A surface that mixes charged and oily side chains asks two things of a binder: cover the hydrocarbon, and find partners for any charges that lose their water along the way. This site on an archaeal transcriptional coactivator p15 (PC4) C-terminal domain-containing protein is such a surface, with lysines and arginines scattered among hydrophobic residues. Our binder is a nanobody, whose loops CDR1, CDR2 and CDR3 supply most of the contacts. Every structure here, and every gain, loss or tie, comes from computation rather than measurement.

Target: MANRPIKKFKSGSLEAAIWFNERENNGEIVGFKTVSLKKSWKDKEKDVWRNETLNIRKQDIAKLLVILNKVQEELLLNKEDNENE

Starting nanobody: QVQLQESGGGLVQAGGSLRLSCAASGRTDGIEFMGWFRQAPGKEREFVATIIWSEGDTYYTDSVKGRFTISRDNAKNTVYLQMNSLKPDDTAVYYCAAIVEDEDNEDEWIYRYYWGQGTQVTVSS

This is the structural model for those sequences.
Amino acid sequence: MANRPIKKFKSGSLEAAIWFNERENNGEIVGFKTVSLKKSWKDKEKDVWRNETLNIRKQDIAKLLVILNKVQEELLLNKEDNENE
Amino acid sequence: QVQLQESGGGLVQAGGSLRLSCAASGRTDGIEFMGWFRQAPGKEREFVATIIWSEGDTYYTDSVKGRFTISRDNAKNTVYLQMNSLKPDDTAVYYCAAIVEDEDNEDEWIYRYYWGQGTQVTVSS
């Protein structure tokens, strides 16, 4: 199996990819998947593309979903939680 | 816990064709990928082709693109490799692989490889 993305999901400048990789441990080949989340933009002054990439592990997907949802609630929906403070 | 039985290897002249088959048995319900690897004498085993079992998407090493086609029959748990326009450089033992998720690891998405016994493909000039 090659080190290539096996599935991609894109929304605007954001792209998540699932990769399949192999490693060898004492003559035994073991496969594993990794997940990347990439944000891309074009630097117009230099006419090049730039990006930032976060590598996400199995246990971190659920945690990331929870914390991003809490951020969204705090910043975009917090007014409905307000008790006249 | 997956057993693989390969067939279809043999001797063929350059430019000819062969079709390999690999039937999986045993605990086949967790197969994520099936595919083919090959090993020439004195060389490391190299990837040839794979198919995602549920979706049917295929991947090939560059040296076989356009000449080899991997396909599957999910009802028979069988993968095929159609090899056309064979070259002497394709001479190798061809191994079937089944790649199965190991669900016991909480930190990583781990996959175990199960291998067939290999079938010899010899391409004469």

Numbering runs sequentially along each chain, with no antibody scheme. Each variant makes its swaps in the best nanobody so far, the incumbent, and is compared with it.

What do T50I in CDR2 and E101Y in CDR3 do?

Result: The predicted effect is positive, and this variant becomes the incumbent. Ile50 rests against the target's Met1 as threonine did, but offers a wholly nonpolar surface. Glu101 had no stable partner, whereas Tyr101 hydrogen-bonds to the target's Lys58. Either swap could account for the gain.

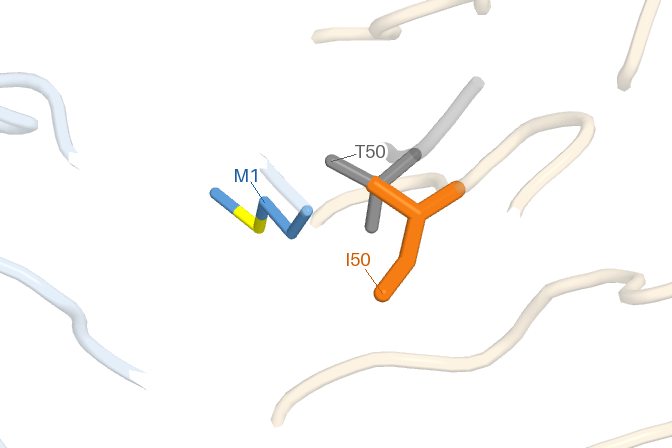
T50I beside Met1, with the old side chain gray, the new one orange and the target blue. These views use one predicted model apiece and draw its polar contacts as dashes; only those that persist from model to model count as bonds in the text.

How do Y101K and I110V, both in CDR3, compare?

Result: The variant is inferior by the score. Lys101 gives up the hydrogen bond to the target's Lys58, which a like charge would tend to repel. Ile110 sat against the target's Val30, and the shorter valine only grazes that area.

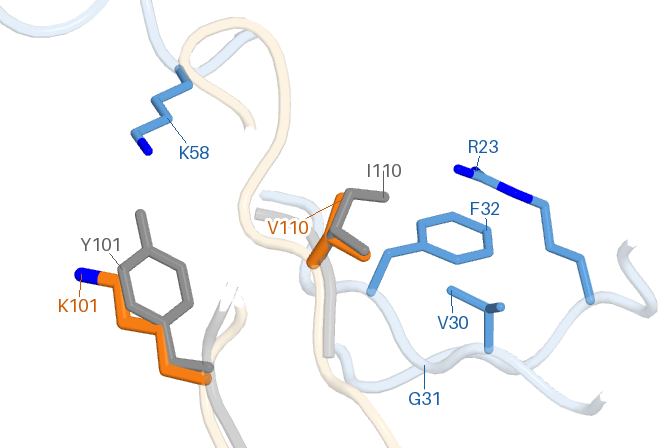
Y101K and I110V with the target's Arg23, Val30, Gly31, Phe32 and Lys58.

What about I52D and E55D in CDR2?

Result: This pair is superior by the score and is carried forward. Ile52 had no lasting contact, and Glu55 only brushed the target's Lys7 in the previous incumbent. Both new aspartates form salt bridges to that lysine, and the binder's unchanged Asp57 joins them. A cluster of negative charge around the amine plausibly explains the gain.

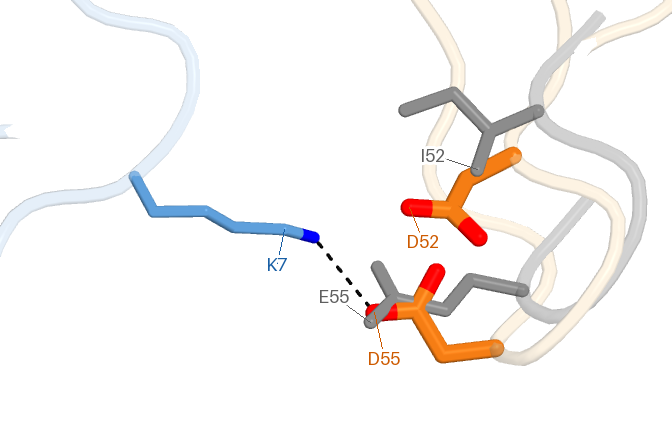
I52D and E55D with the target's Lys7.

What happens with D29Y in CDR1 and R112Y in CDR3?

Result: The predicted effect is neutral, so the incumbent stays. Binder position 29 has no regular contact either way. Tyr112 leans on the target's Val30, which arginine hardly reached, but the added contact brings no net benefit.

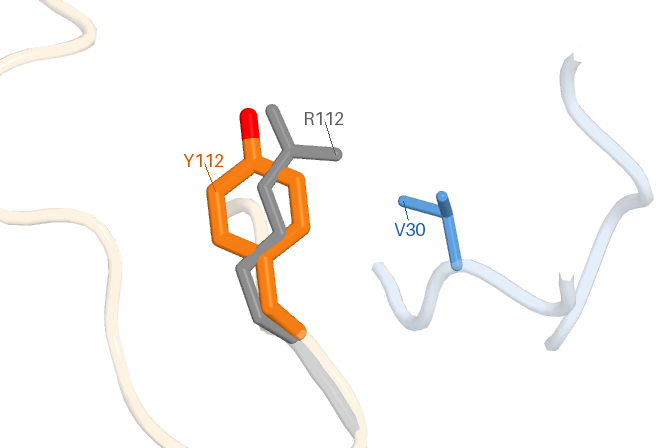
R112Y with the target's Val30.

And if D29Y is paired with its CDR1 neighbor G30S?

Result: The score is essentially unchanged, and neither swap is kept. Neither position engages the target consistently before or after, which may be why both tolerate new chemistry.

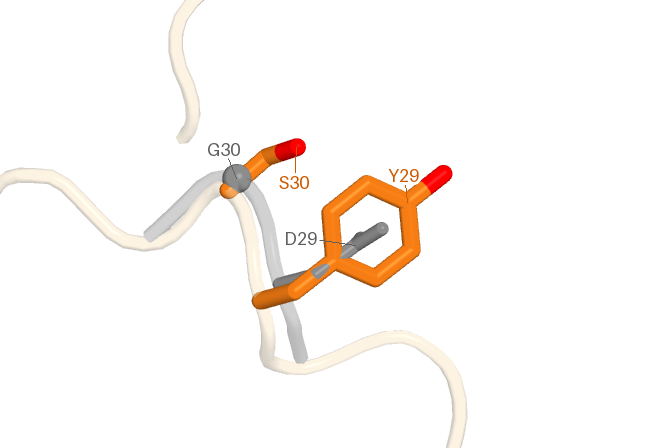
D29Y and G30S, with no target residue near enough to draw.

What comes of F33Y in CDR1 together with Y111F in CDR3?

Result: The predicted effect is positive, giving a new incumbent. The pair effectively moves a hydroxyl between rings. The binder's Phe33 touched the target's Phe20; Tyr33 also reaches the target's Pro5 and Lys33, hydrogen-bonding to the lysine.

Phe111 surrenders its own hydrogen bond to that lysine, but keeps its backbone bond to the target's Gly31 and its packing, which now includes the target's Phe32. The binder's Ile50 and Tyr59 also settle against Pro5. The lysine thus keeps a polar partner while packing spreads, though the credit cannot be divided between the swaps.

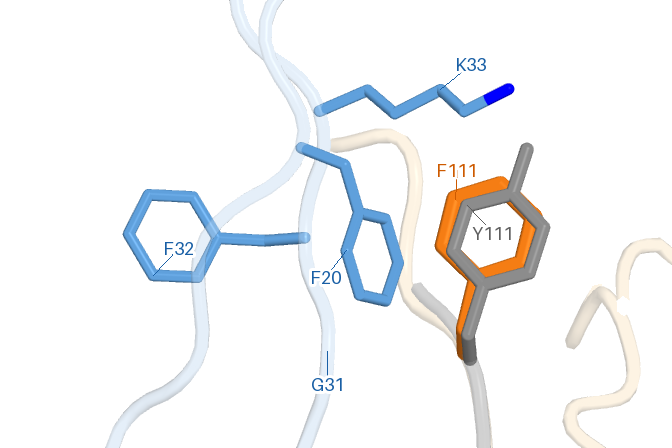
Y111F with the target's Phe20, Gly31, Phe32 and Lys33.

How does CDR3 take D107T and Y113I?

Result: The predicted effect is strongly negative. Thr107 gains a backbone hydrogen bond to the target's Lys58, which aspartate only skimmed. However, Tyr113 lay against the target's Phe20, Glu22 and Ile29 and hydrogen-bonded to the glutamate, and isoleucine trades all that for contact with the target's Val30. Losing the ring and its hydroxyl probably outweighs the new bond.

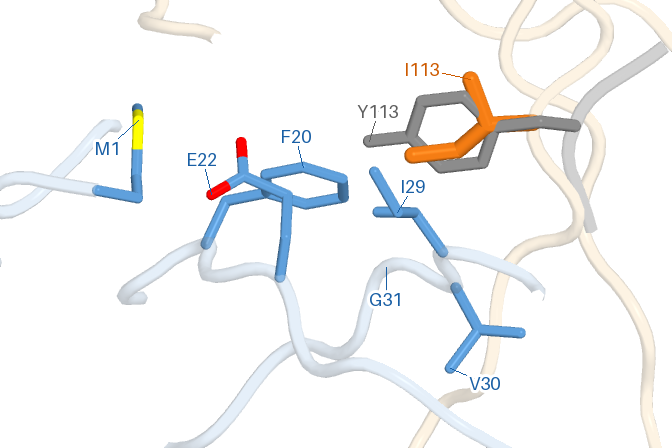
Y113I with the target's Phe20, Glu22, Ile29 and Val30.

What do D57Q and Y59N do in CDR2?

Result: The variant is inferior by the score. Neutral Gln57 cannot keep aspartate's salt bridge to the target's Lys7, and Asn59 loses tyrosine's packing on the target's Pro5. The binder's Tyr33 and Ile50 leave the proline too, suggesting that these contacts support one another.

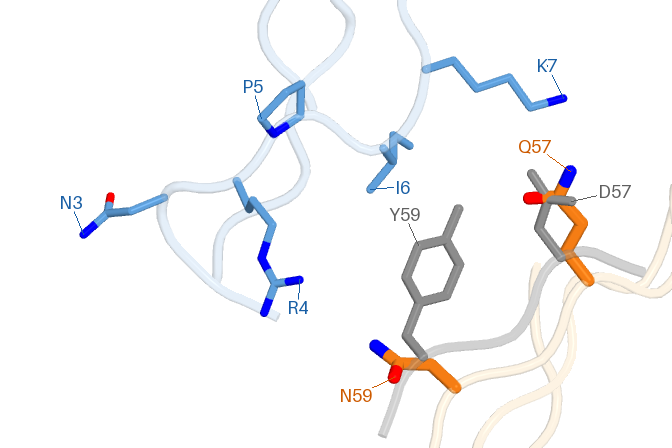
D57Q and Y59N with the target's Pro5, Ile6 and Lys7.

What about Y101L and Y113W in CDR3?

Result: The pair is far inferior by the score. Leucine's side chain cannot hydrogen-bond to the target's Lys58 as Tyr101 did. Trp113 still covers the target's Phe20 and Glu22, but loses the hydrogen bond to the glutamate and exchanges the target's Ile29 for Val30 and Gly31. An aromatic ring alone may not be enough here.

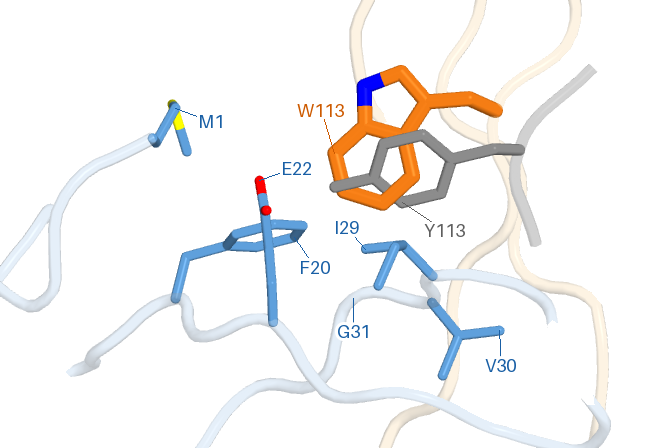
Y113W with the target's Phe20, Glu22, Ile29, Val30 and Gly31.

How do Y59R in CDR2 and Y113L in CDR3 fare?

Result: The predicted effect is large and negative. Neither replacement holds a contact, so tyrosine's packing on the target's Pro5 disappears along with the hold on its Phe20, Glu22 and Ile29. The nanobody shifts position, and the binder's Glu32 loses its salt bridge to the target's Lys33.

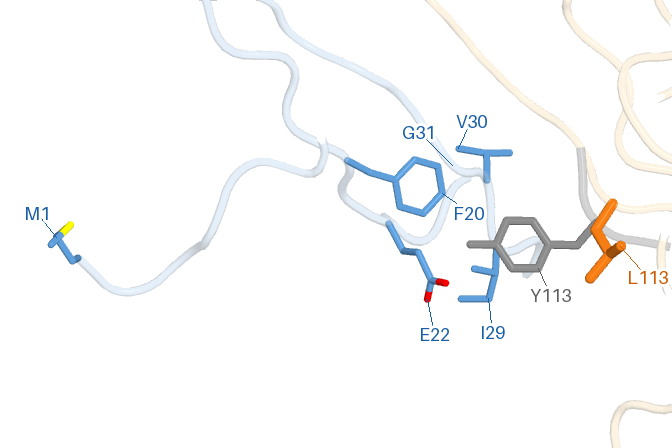
Y113L with the target's Phe20, Glu22 and Ile29.

What follows from I50H in CDR2 and R112N in CDR3?

Result: The predicted effect is negative. The more polar His50 leaves the target's Met1 and Pro5 to touch and hydrogen-bond with its Arg4, while the binder's Asp52 loses its salt bridge to the target's Lys7. Asn112 gives up only a glancing contact with the target's Val30, so position 50 is the likelier cause.

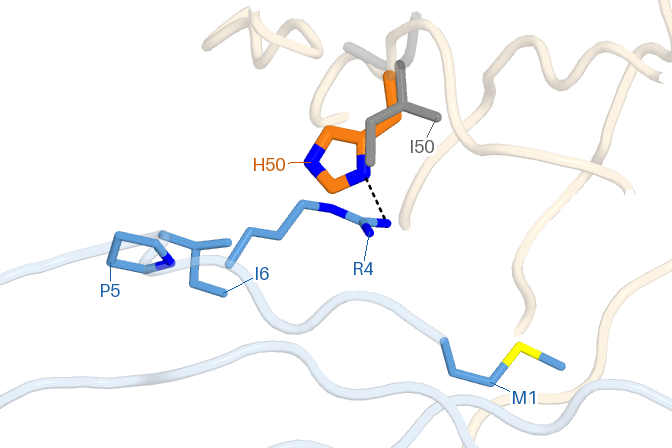
I50H with the target's Met1, Arg4 and Pro5.

What happens with Y33W in CDR1 and F111R in CDR3?

Result: The variant is greatly inferior by the score. No reliable bound arrangement emerges, so there are no new contacts to interpret. Both original rings lay against the target's Phe20 and Lys33, and extra bulk or a positive charge could plausibly disrupt that fit.

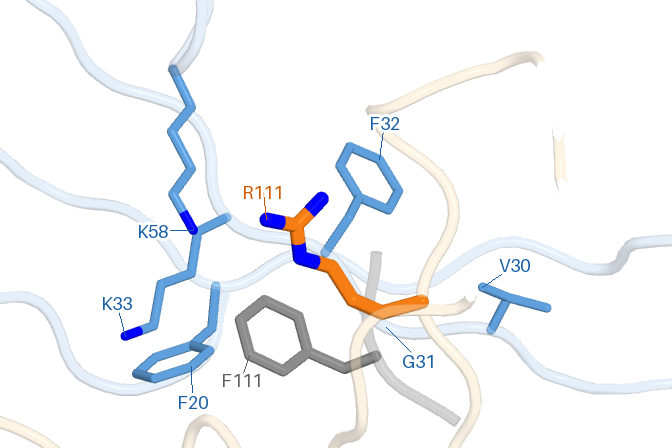
F111R with the target's Phe20, Gly31, Phe32 and Lys33.

How do E32Q in CDR1 and N105Y in CDR3 compare?

Result: The predicted effect is neutral, and the incumbent remains. Gln32 replaces a salt bridge to the target's Lys33 with a hydrogen bond. Tyr105 keeps asparagine's bond to the target's Lys58, which runs through backbone. Elsewhere, the binder's Asp107 gains a salt bridge to the target's Arg57 while its Tyr33 loses a hydrogen bond, so gains and losses may cancel.

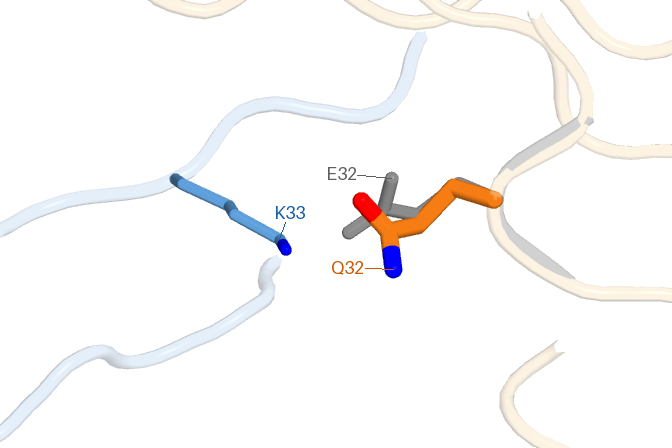
E32Q with the target's Lys33.

What do E108D and I110S do in CDR3?

Result: The predicted effect is sharply negative. Asp108 keeps glutamate's charge but loses both the salt bridge to the target's Arg23 and a backbone hydrogen bond to its Lys58, perhaps for lack of reach. Small, polar Ser110 loses isoleucine's packing against the target's Val30.

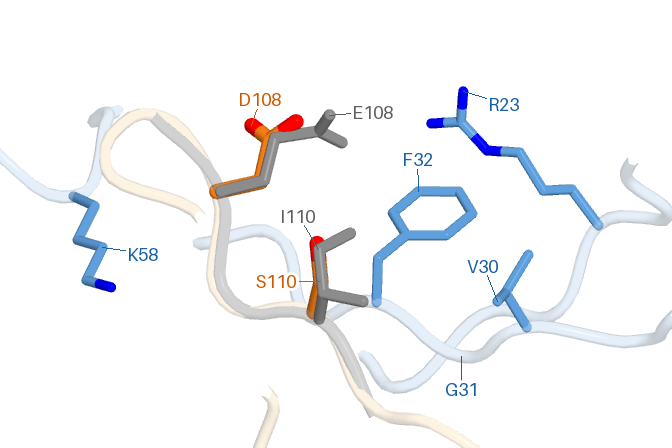
E108D and I110S with the target's Arg23, Val30 and Lys58.

What about Y33K in CDR1 with Y59R in CDR2?

Result: This variant is much inferior by the score. Both tyrosines touched the target's Pro5, and the one in CDR1 also engaged its Phe20 and Lys33. Neither replacement finds a stable partner. Flexible, positive side chains are probably poor substitutes for rings on a surface already rich in lysine and arginine.

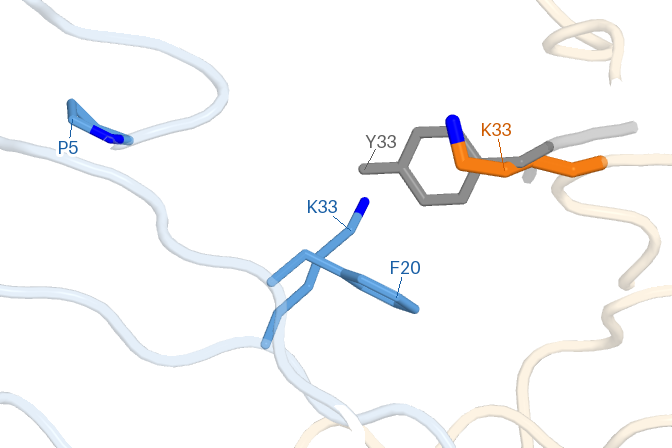
Y33K with the target's Pro5, Phe20 and Lys33.

How does CDR3 respond to D107E and F111V?

Result: The predicted effect is heavily negative. Glu107, like aspartate, only skims the target's Lys58 and Gln59. Val111 retains the backbone bond to the target's Gly31 and contact with its Phe20, but no longer covers its Phe32 or Lys33. The smaller side chain is the likelier problem.

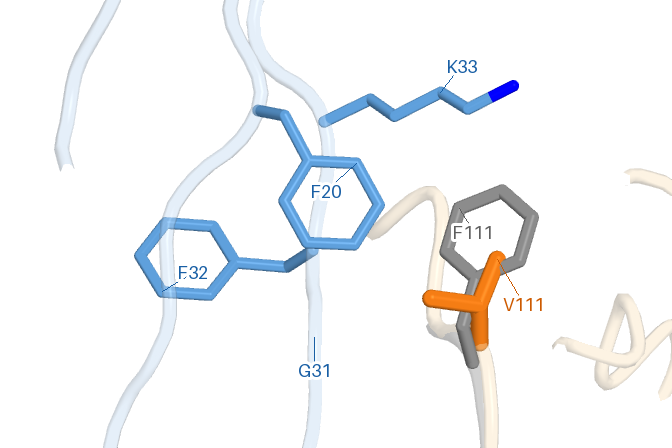
F111V with the target's Phe20, Gly31, Phe32 and Lys33.

What if Y101L is combined with F111Y in CDR3?

Result: The variant is inferior by the score. Leu101 again has no bond to the target's Lys58. Tyr111 regains its hydrogen bond to the target's Lys33 but loses contact with Phe32, and the binder's Tyr33 and Ile50 slip off the target's Pro5. Restoring the hydroxyl does not rescue this pair.

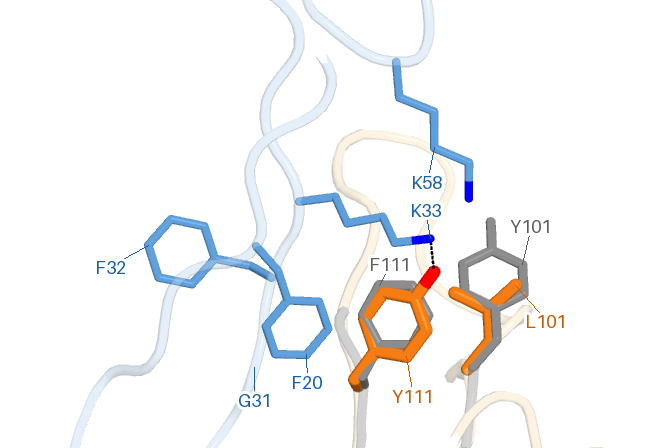
Y101L and F111Y with the target's Phe20, Phe32, Lys33 and Lys58.

What comes of Y33S in CDR1 and Y113V in CDR3?

Result: The predicted effect is strongly negative. The complex cannot be modelled with confidence, so the new contacts are unknown. Both tyrosines touched the target's Phe20 and donated or accepted hydrogen bonds nearby, and such small replacements probably cannot span the same ground.

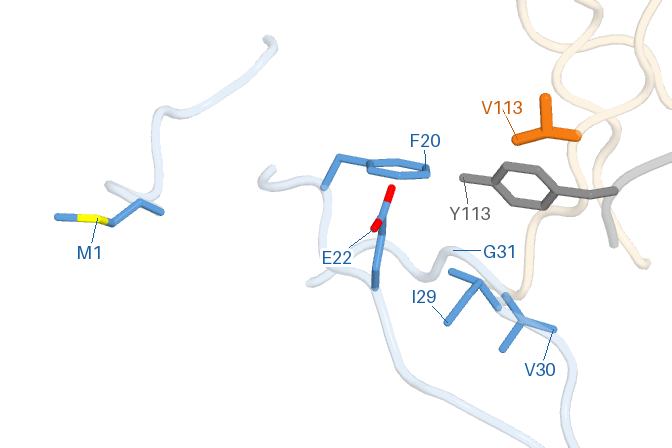
Y113V with the target's Phe20, Glu22 and Ile29.

How do Y101H and Y113I in CDR3 fare?

Result: The pair is far inferior by the score. His101 can form hydrogen bonds in principle, yet does not keep tyrosine's bond to the target's Lys58. Ile113 makes only faint contact around the target's Glu22 and Ile29, and the binder's Tyr33 loses its packing on the target's Pro5 and Phe20. The damage appears to spread beyond CDR3.

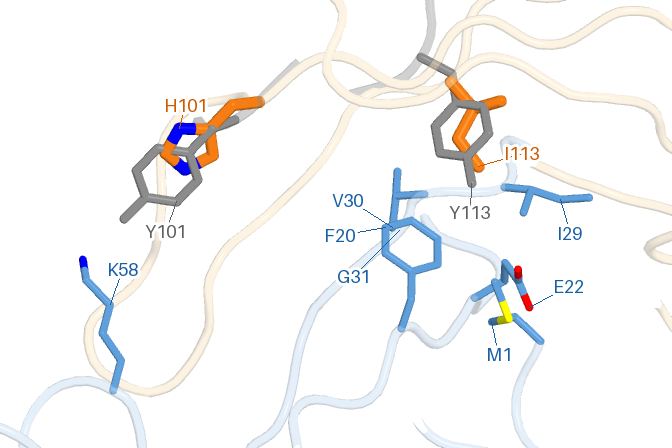
Y101H and Y113I with the target's Phe20, Glu22, Ile29 and Lys58.

The best design overall carries F33Y, T50I, I52D, E55D, E101Y and Y111F. It is far superior to the start by the score, and its interface is predicted with confidence.

Final nanobody: QVQLQESGGGLVQAGGSLRLSCAASGRTDGIEYMGWFRQAPGKEREFVAIIDWSDGDTYYTDSVKGRFTISRDNAKNTVYLQMNSLKPDDTAVYYCAAIVYDEDNEDEWIFRYYWGQGTQVTVSS

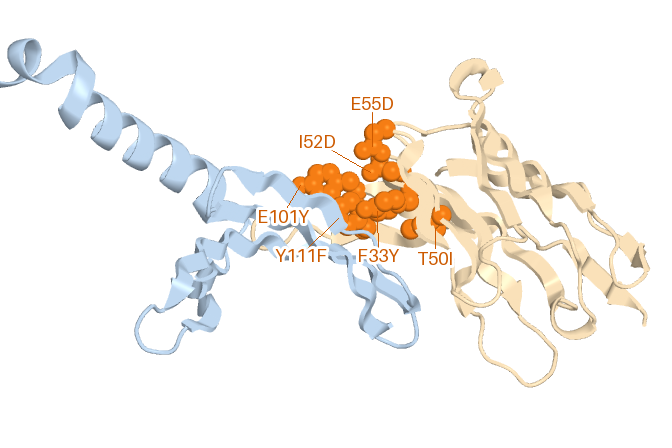
The final complex, with the target pale blue, the binder pale orange and the changed side chains as orange spheres.

The predictions favor a binder with an aromatic center: Tyr33, Phe111 and Tyr113 gathered around the target's Phe20, with the tyrosine hydroxyls meeting its Lys33 and Glu22. Every variant that replaces Tyr113 or Tyr33 falls far behind, although each carries a second swap. Backbone bonds from the binder's Trp109 and Phe111 to the target's Lys33 and Gly31 hold CDR3 alongside a strand; Trp109 is never varied, so its importance is untested.

Around that center, the predictions favor aspartates at binder positions 52, 55 and 57 for the target's Lys7, a full-length glutamate at 108 for its Arg23, and tyrosine at 101 for its Lys58. The binder's Ile50, Tyr59 and Ile110 supply nonpolar cover for the target's Met1, Pro5 and Val30. Binder positions 29, 30, 32 and 105 look more forgiving. The changes to avoid, as modelled, are shrinking the central rings, replacing them with positive side chains, and making the hydrophobic contacts smaller or more polar.